The target is a bacterial DUF4926 domain-containing protein.

Target sequence: MAPLFESGKTYTFYFSQEHGDTSITGLVVSYESPLVKIETEGLTRIINCSSAYFVEAVAKKEDEDLEGEVSD

Starting antibody Fv, numbered sequentially along each chain: VH: EVQLVESGGGLVQPGGSLRLSCAASGFTFSSAWMHWVRQAPGKGLEWVAYIYPLVSETYYADSVKGRFTISADTSKNTAYLQMNSLRAEDTAVYYCARLSQDVLLGEEYENYWGQGTLVTVSS VL: DIQMTQSPSSLSASVGDRVTITCRASQSVRFLLAWYQQKPGKAPKLLIYSASNLQSGVPSRFSGSRSGTDFTLTISSLQPEDFATYYCQQPIYGEPFTFGQGTKVEIK

Here is the predicted structure of the unmutated complex.
């Protein structure tokens, strides 16, 4: 069974809060439902995906140019 | 104080190559999303590419895929744009930018631009 | 790709006028829409992020609003220093970071 979040992939996490909408984009380090640990802009964050404020997480669209590419 | 300084622009013939540099200071480079944005003379802004150095994630506009390569050297706090197979339509001012990908309540949105470097592709 | 269509492409207005510039996204960009000002020979300057949030140091005569995929930049009382070209831009992760084609504001 594939995990809901793939370690080593980047996602944008969307939240809808009383005082405004927010988003955080980060690299998933680990996932232990309902908690996901991410690295974002110099910080490690733990997101509770069962929070009433959580809307969804969206992964980067697959880019065929990256197929077979070795990156530094 | 945040500074972004582009260099490496100049005159080059069609089919040639050129490497742009963006020297960064005043923020943690390895965790910043770094972009190249270009502007042809008298035209609008066109996003070119980004790199997220922490994981070496890159993404390119369709107009430059296969010809341009963005890279970063975190030991030098510098982003690069290697431009190959240059064409006349690549003539533009190239801006380096640090643009936040996070929108948080009560926090400043990071948005910094260099002054640009001119690339001219002409016979 | 998400296309950003700005209108008008140019306009002329007098000091003190209310100026409205619109930007339409070809698909949802949620709340993630930025407005930039650019003067000749200068890098773009961010005015508005997330559709309606004023960037620090930007005069309060600038405001942004959203209705679905339609976004509006308003200058409530045009000043001489507002003579510039304005761009909208969507920064959705996973998409190319497309700009609108620009709106040139000329002061009569």
């Amino acid at each position: 069974m594939a995990p809901l979040f793939e370690s080593g992939k980047t996602y944008t996490f969307y939240f809808s809060q009383e005082h405004g909408d927010t988003s955080i984009t980060g690299l998933v380090v680990s996932y232990e439902s309902p908690l996901v640990k991410i690295e974002t802009e110099g910080l490690t964050r733990i997101i509770n995906c069962s929070s009433a404020y959580f809307v969804e997480a969206v992964a980067k669209k697959e880019d065929e140019d990256l197929e077979g590419e070795v990156s530094d | 104080e945040v500074q972004l300084v582009e260099s490496g622009g100049g005159l080059v013939q069609p089919g040639g190559s050129l490497r742009l540099s963006c020297a960064a200071s005043g923020f943690t480079f390895s965790s910043a999303w770094m972009h190249w944005v270009r502007q042809a003379p008298g035209k609008g802004l066109e996003w070119v590419a980004y790199i997220y150095p922490l994981v070496s994630e890159t993404y390119y506009a369709d107009s430059v895929k296969g010809r341009f390569t963005i890279s970063a050297d975190t030991s030098k706090n510098t982003a690069y744009l290697q431009m190959n197979s240059l064409r006349a339509e690549d003539t533009a001012v190239y801006y380096c930018a640090r643009l936040s990908q996070d929108v948080l309540l009560g926090e400043e949105y990071e948005n910094y631009w260099g002054q640009g470097t001119l690339v001219t592709v002409s016979s | 790709d998400i296309q950003m269509t700005q209108s008008p492409s140019s306009l002329s207005a007098s000091v003190g006028d209310r100026v409205t510039i619109t930007c339409r996204a070809s698909q949802s960009v949620r709340f993630l829409l930025a407005w930039y000002q650019q003067k000749p020979g200068k890098a773009p300057k961010l005015l508005i992020y997330s559709a309606s949030n004023l960037q620090s140091g930007v005069p309060s005569r600038f405001s942004g609003s959203r209705s679905g995929t339609d976004f509006t930049l308003t200058i409530s009382s045009l000043q001489p220093e507002d003579f510039a070209t304005y761009y909208c831009q969507q920064p959705i992760y996973g998409e190319p970071f497309t700009f609108g084609q620009g709106t040139k504001v000329e002061i009569k």

All structures and effects on binding here come from a prediction model and were not measured.

The first trial, heavy Y50S, changed a CDR-H2 tyrosine that only grazed the target's Lys60. Compared with the starting design, its predicted binding was judged far worse. The model could not place the variant reliably. So faint a contact does not explain the loss, but the ring may have supported neighbouring binder residues.

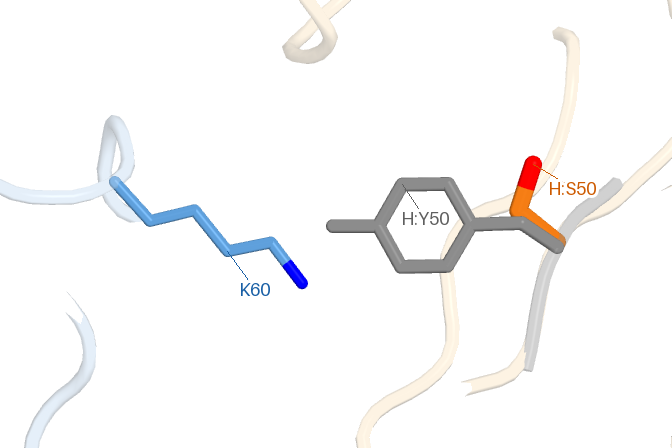
Heavy Y50S laid onto the earlier pose near target Lys60, with the old side chain gray, the new one orange and target residues blue. Each close-up shows one of several predicted models, with close polar atoms joined by dashes; the discussion ignores those that don't recur across predictions.

Heavy S31T added a methyl group to a CDR-H1 serine that rested against target Glu41. This form was predicted to perform on a par with the running best, still the starting design. Threonine reached target Gly42 as well, but a salt bridge from heavy Lys65 to target Asp63 disappeared. Either small polar residue seemed to suit the site.

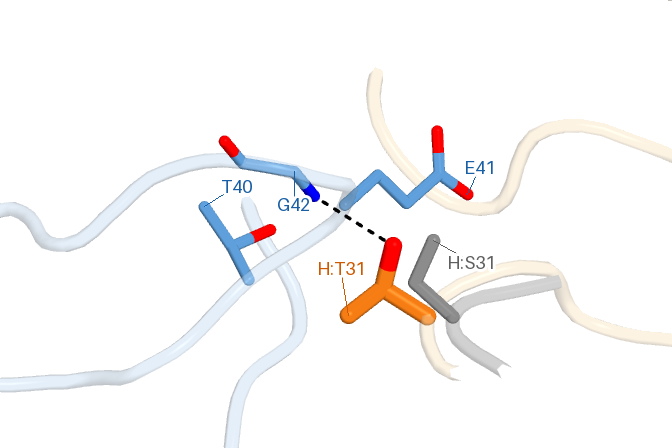
Heavy S31T beside target Thr40, Glu41 and Gly42.

Heavy D102V replaced a CDR-H3 aspartate that lay against target Ile24, hydrogen-bonded to the backbone of Thr25 and sat close to the similarly charged Glu41. The model indicated improved binding, and this became the running best.

Valine nestled against both Ile24 and Glu41. Heavy Gln101 gained a backbone hydrogen bond with target Thr25, and heavy Ser31 bonded to the Glu41 backbone, although some contacts with target Lys60 and Asp63 were lost. Relieving the repulsion between neighbouring negative charges probably outweighed giving up the aspartate's hydrogen bond.

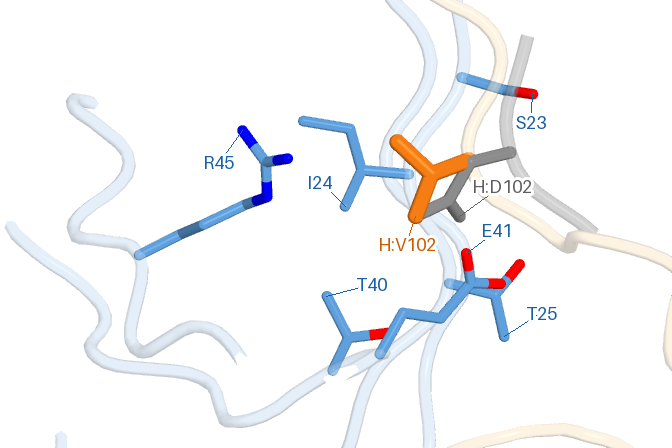
Heavy D102V among target Ile24, Thr25 and Glu41.

Heavy Y52G removed a CDR-H2 side chain that, in the new running best, hydrogen-bonded to the backbone of target Glu39. The variant's computed binding was judged equivalent. Glycine made no lasting contact, and heavy Thr28 and Ser31 lost interactions with the target's Glu41–Gly42 loop, while heavy Tyr59 regained target Lys60. The tyrosine apparently contributed little on balance.

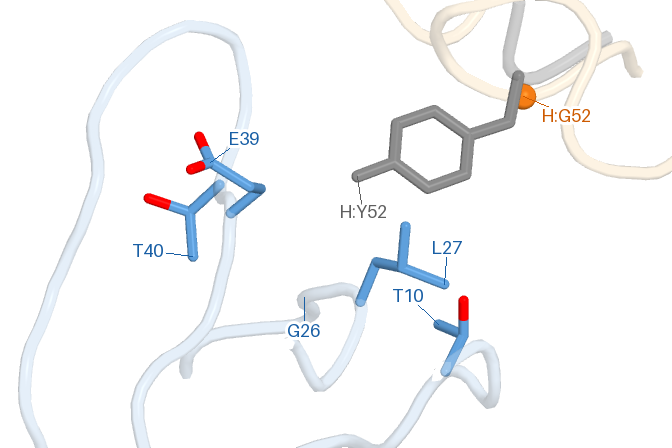
Heavy Y52G near target Leu27 and Glu39.

Light Y93L altered a CDR-L3 tyrosine that lay across target Thr10, Thr25 and Lys60. This form was predicted to perform worse than the running best. Leucine held none of those contacts steadily, and heavy Trp33 also slipped off Thr25, despite new polar contacts elsewhere. A broad ring probably spanned this patch in a way the shorter, branched side chain could not.

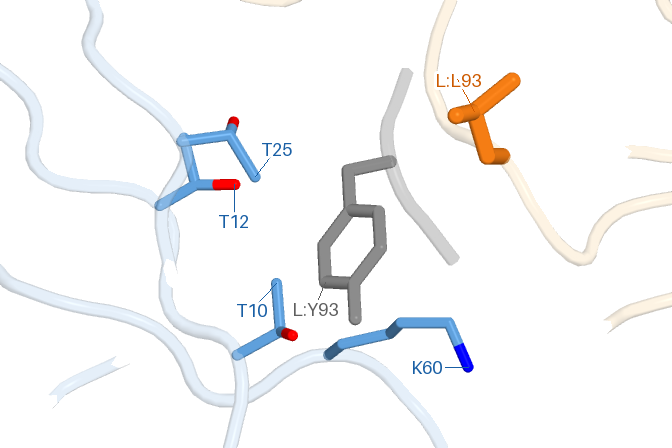
Light Y93L facing target Thr10, Thr25 and Lys60.

Heavy Y52F took just the hydroxyl from the tyrosine bonded to the backbone of target Glu39. The prediction was for improved binding, so the mutation joined D102V in the running best.

Phenylalanine settled against target Leu27. Hydrogen bonds also appeared from heavy Trp33 to target Thr40, from heavy Glu57 to target Thr10, and from the backbone of heavy Thr58 to target Lys60. Together with the glycine result, this suggested that the hydroxyl's bond was dispensable, and that the ring became useful once it was free to find a hydrophobic partner.

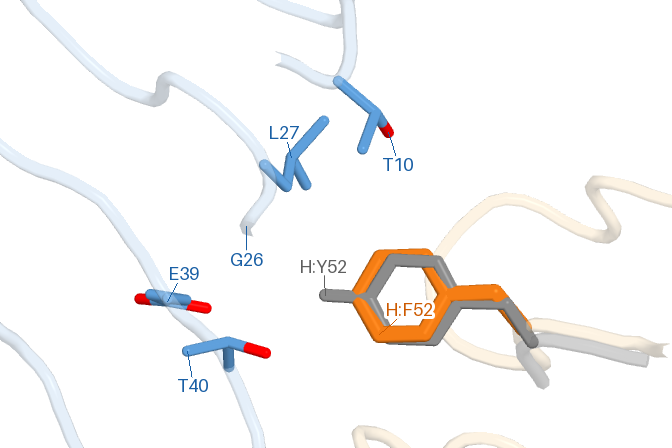
Heavy Y52F with target Leu27, Glu39 and Thr40.

Light Y93W enlarged the ring covering target Thr10, Thr25 and Lys60. Set against the running best, its modelled binding was judged equivalent. Tryptophan kept those partners and extended to target Tyr11 and Ala59. Given the leucine result, an aromatic face seemed to be what mattered, with extra area bringing no clear benefit.

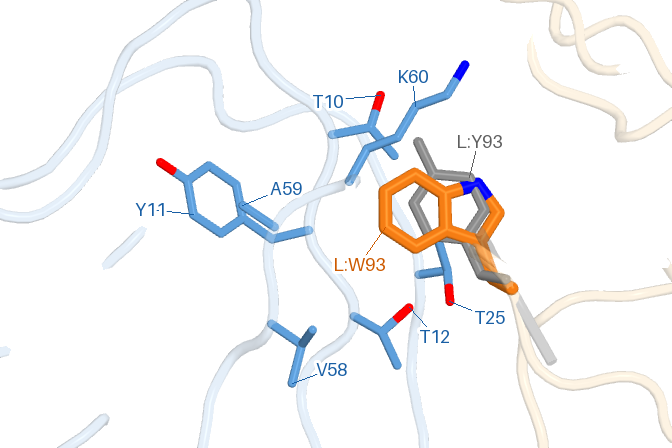
Light Y93W with target Thr10, Tyr11, Thr25, Ala59 and Lys60.

Heavy W33T shrank a CDR-H1 tryptophan that touched target Thr10, Thr25 and Glu41 and hydrogen-bonded to Thr40. This form was expected to bind far worse than the running best. No dependable bound arrangement emerged for it. The indole had linked several target strands to the Glu41 loop, and threonine was presumably much too small to do the same.

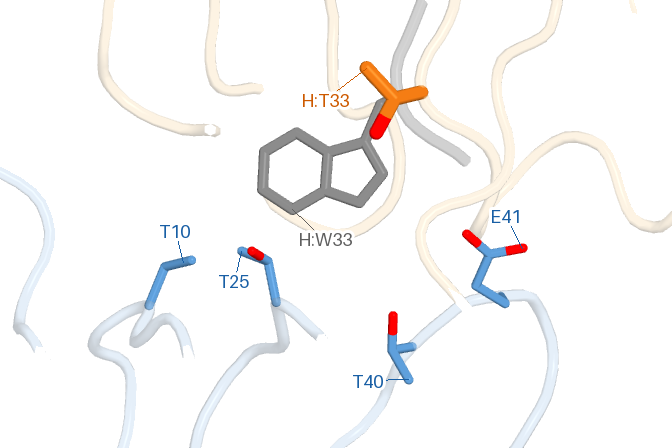
Heavy W33T near target Thr10, Thr25, Thr40 and Glu41.

Light R30F replaced a CDR-L1 arginine that leaned on target Tyr14 and formed a salt bridge with Glu56. The model pointed to severely impaired binding. Phenylalanine still met Tyr14, and light Leu32 now touched it too, but the salt bridge was gone. Nonpolar contact apparently could not substitute for a positive charge beside Glu56.

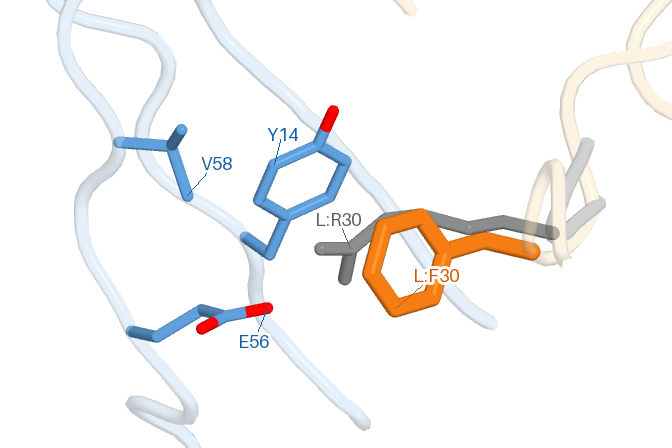
Light R30F beside target Tyr14 and Glu56.

Light I92L rearranged the branching of a CDR-L3 residue that only brushed target Tyr14. The variant's predicted binding was judged equivalent to that of the running best. Leucine stayed just as peripheral, and heavy Tyr59 lost contact with target Lys60. With so little target surface involved, the exact shape probably mattered little.

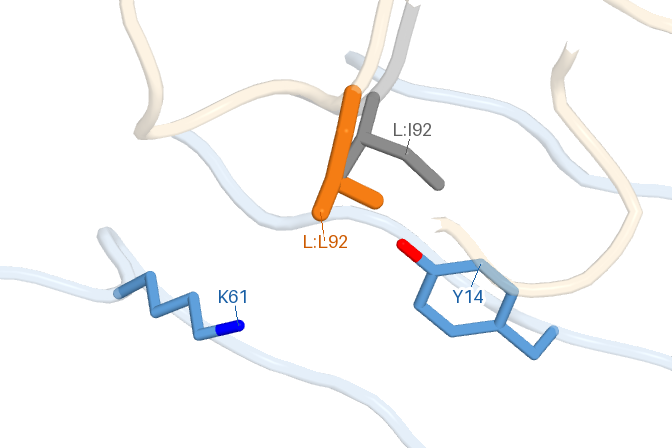
Light I92L near target Tyr14 and Lys61.

Heavy V102W put a bulky ring in place of the valine seated against target Ile24 and Glu41. This form was predicted to perform far worse than the running best. Tryptophan added contacts with target Thr40 and Leu43, but heavy Leu105 came away from target His19 and Gly20. The extra bulk likely displaced CDR-H3, so touching more at one position cost the loop its fit further along.

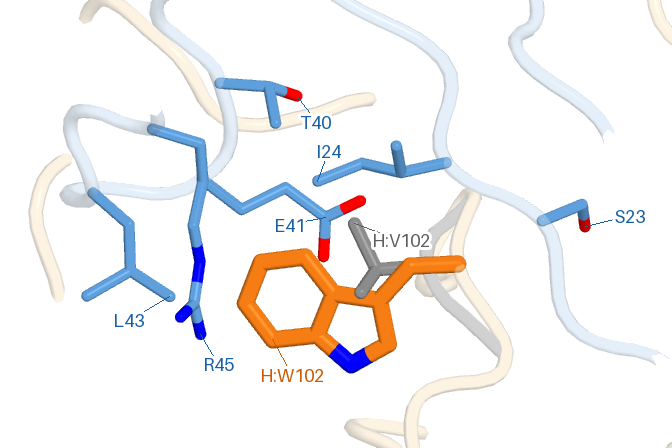
Heavy V102W among target Ile24, Thr40, Glu41 and Leu43.

Heavy L104S swapped a CDR-H3 leucine resting on target Ile24 for a small polar residue. The model indicated essentially unaltered binding. Serine merely skimmed target Thr22, which heavy Leu105 stopped touching, while light Leu32 picked up target Ser23. The leucine's contact seemed expendable, perhaps because heavy Val102 also covered Ile24.

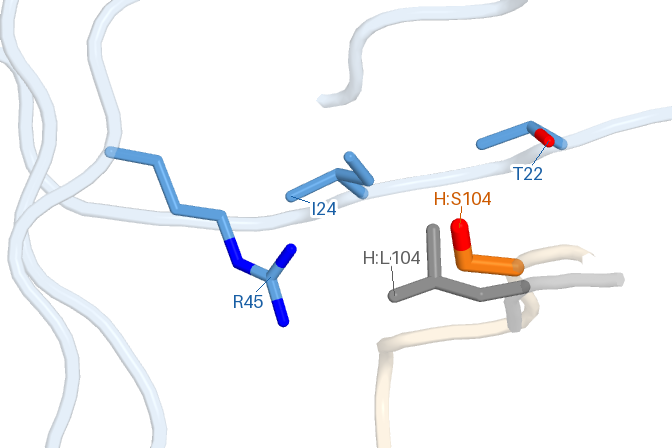
Heavy L104S near target Thr22 and Ile24.

Heavy L54I changed a CDR-H2 leucine that sat against target Leu27. Its computed binding was judged equivalent to that of the running best. Isoleucine kept the same partner, suggesting that this hydrophobic contact accepted either branching pattern.

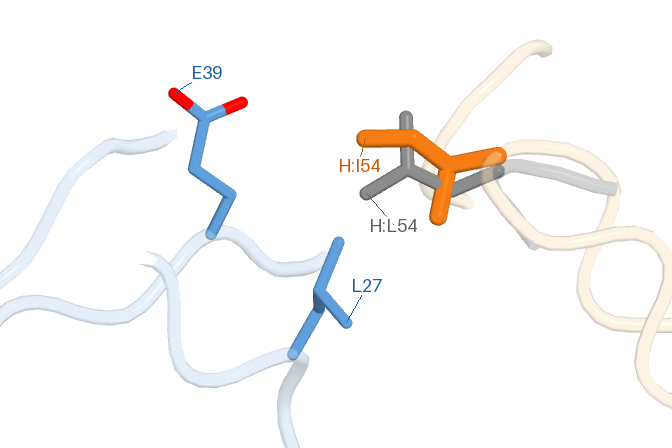
Heavy L54I beside target Leu27 and Glu39.

Light I92T introduced a hydroxyl where isoleucine had made only glancing contact with target Tyr14. This form was predicted to perform on a par with the running best. Threonine remained at the fringe, as leucine had, so the position appeared indifferent to modest changes in polarity as well as shape.

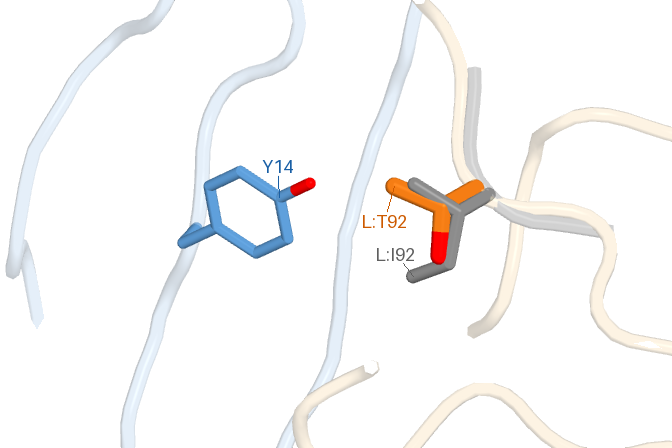
Light I92T near target Tyr14.

Heavy V102T exchanged the valine against target Ile24 and Glu41 for a polar residue of similar shape. The prediction was for about the same binding. Threonine retained Ile24 and hydrogen-bonded to Glu41 through both its side chain and its backbone. Alongside aspartate and tryptophan, this suggested that the site called for something compact and uncharged, though not necessarily nonpolar.

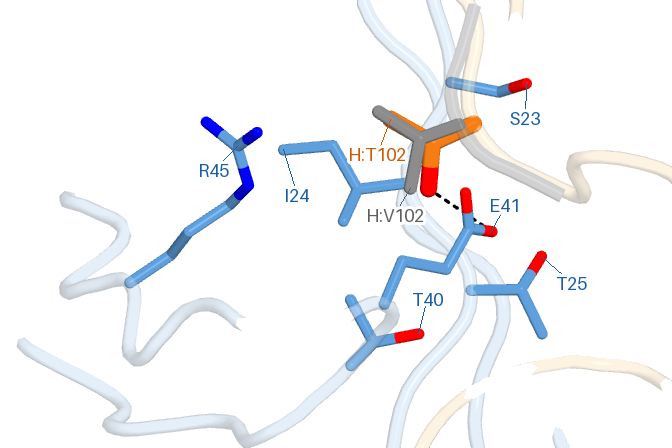
Heavy V102T among target Ile24, Thr25 and Glu41.

The best design overall carried forward only heavy Y52F/D102V. Its predicted binding was far better than that of the starting design, with moderate confidence in the modelled interface.

Final sequence: VH: EVQLVESGGGLVQPGGSLRLSCAASGFTFSSAWMHWVRQAPGKGLEWVAYIFPLVSETYYADSVKGRFTISADTSKNTAYLQMNSLRAEDTAVYYCARLSQVVLLGEEYENYWGQGTLVTVSS VL: DIQMTQSPSSLSASVGDRVTITCRASQSVRFLLAWYQQKPGKAPKLLIYSASNLQSGVPSRFSGSRSGTDFTLTISSLQPEDFATYYCQQPIYGEPFTFGQGTKVEIK

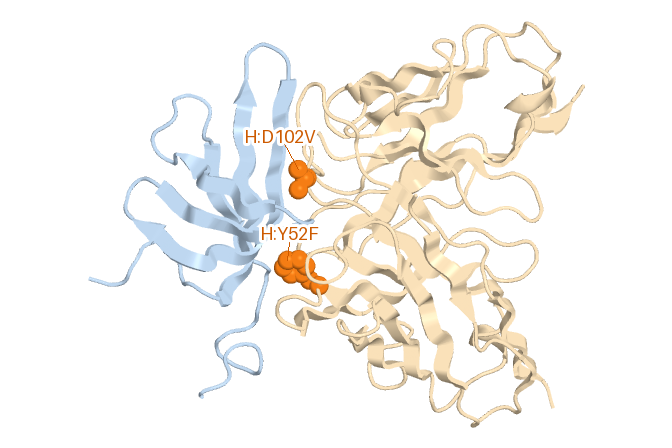
The whole final complex, with the target pale blue, the binder pale orange and the side chains changed by heavy Y52F/D102V as orange spheres.

For this target, the predictions favor large aromatic side chains over its Thr10 and Thr25: tryptophan at heavy 33, and tyrosine or tryptophan at light 93. They favor arginine at light 30, paired with target Glu56, and phenylalanine at heavy 52, joining heavy Leu54 and Val55 around target Leu27. Heavy Tyr50 also appears worth keeping despite its slight direct contact.

Target Glu41 is held in the model by a salt bridge from heavy Arg98 and a hydrogen bond from heavy Ser100, while the CDR-H3 backbone pairs with target Ser23 and Thr25. These interactions were not tested directly, but beside them the predictions favor a compact, neutral valine or threonine at heavy 102. Heavy 31, 54 and 104 and light 92 tolerated the mutations tried. The changes to avoid, on this computed evidence, are a negative charge or a bulky ring at heavy 102, loss of the positive charge at light 30, and small or aliphatic replacements for the rings at heavy 33, heavy 50 and light 93.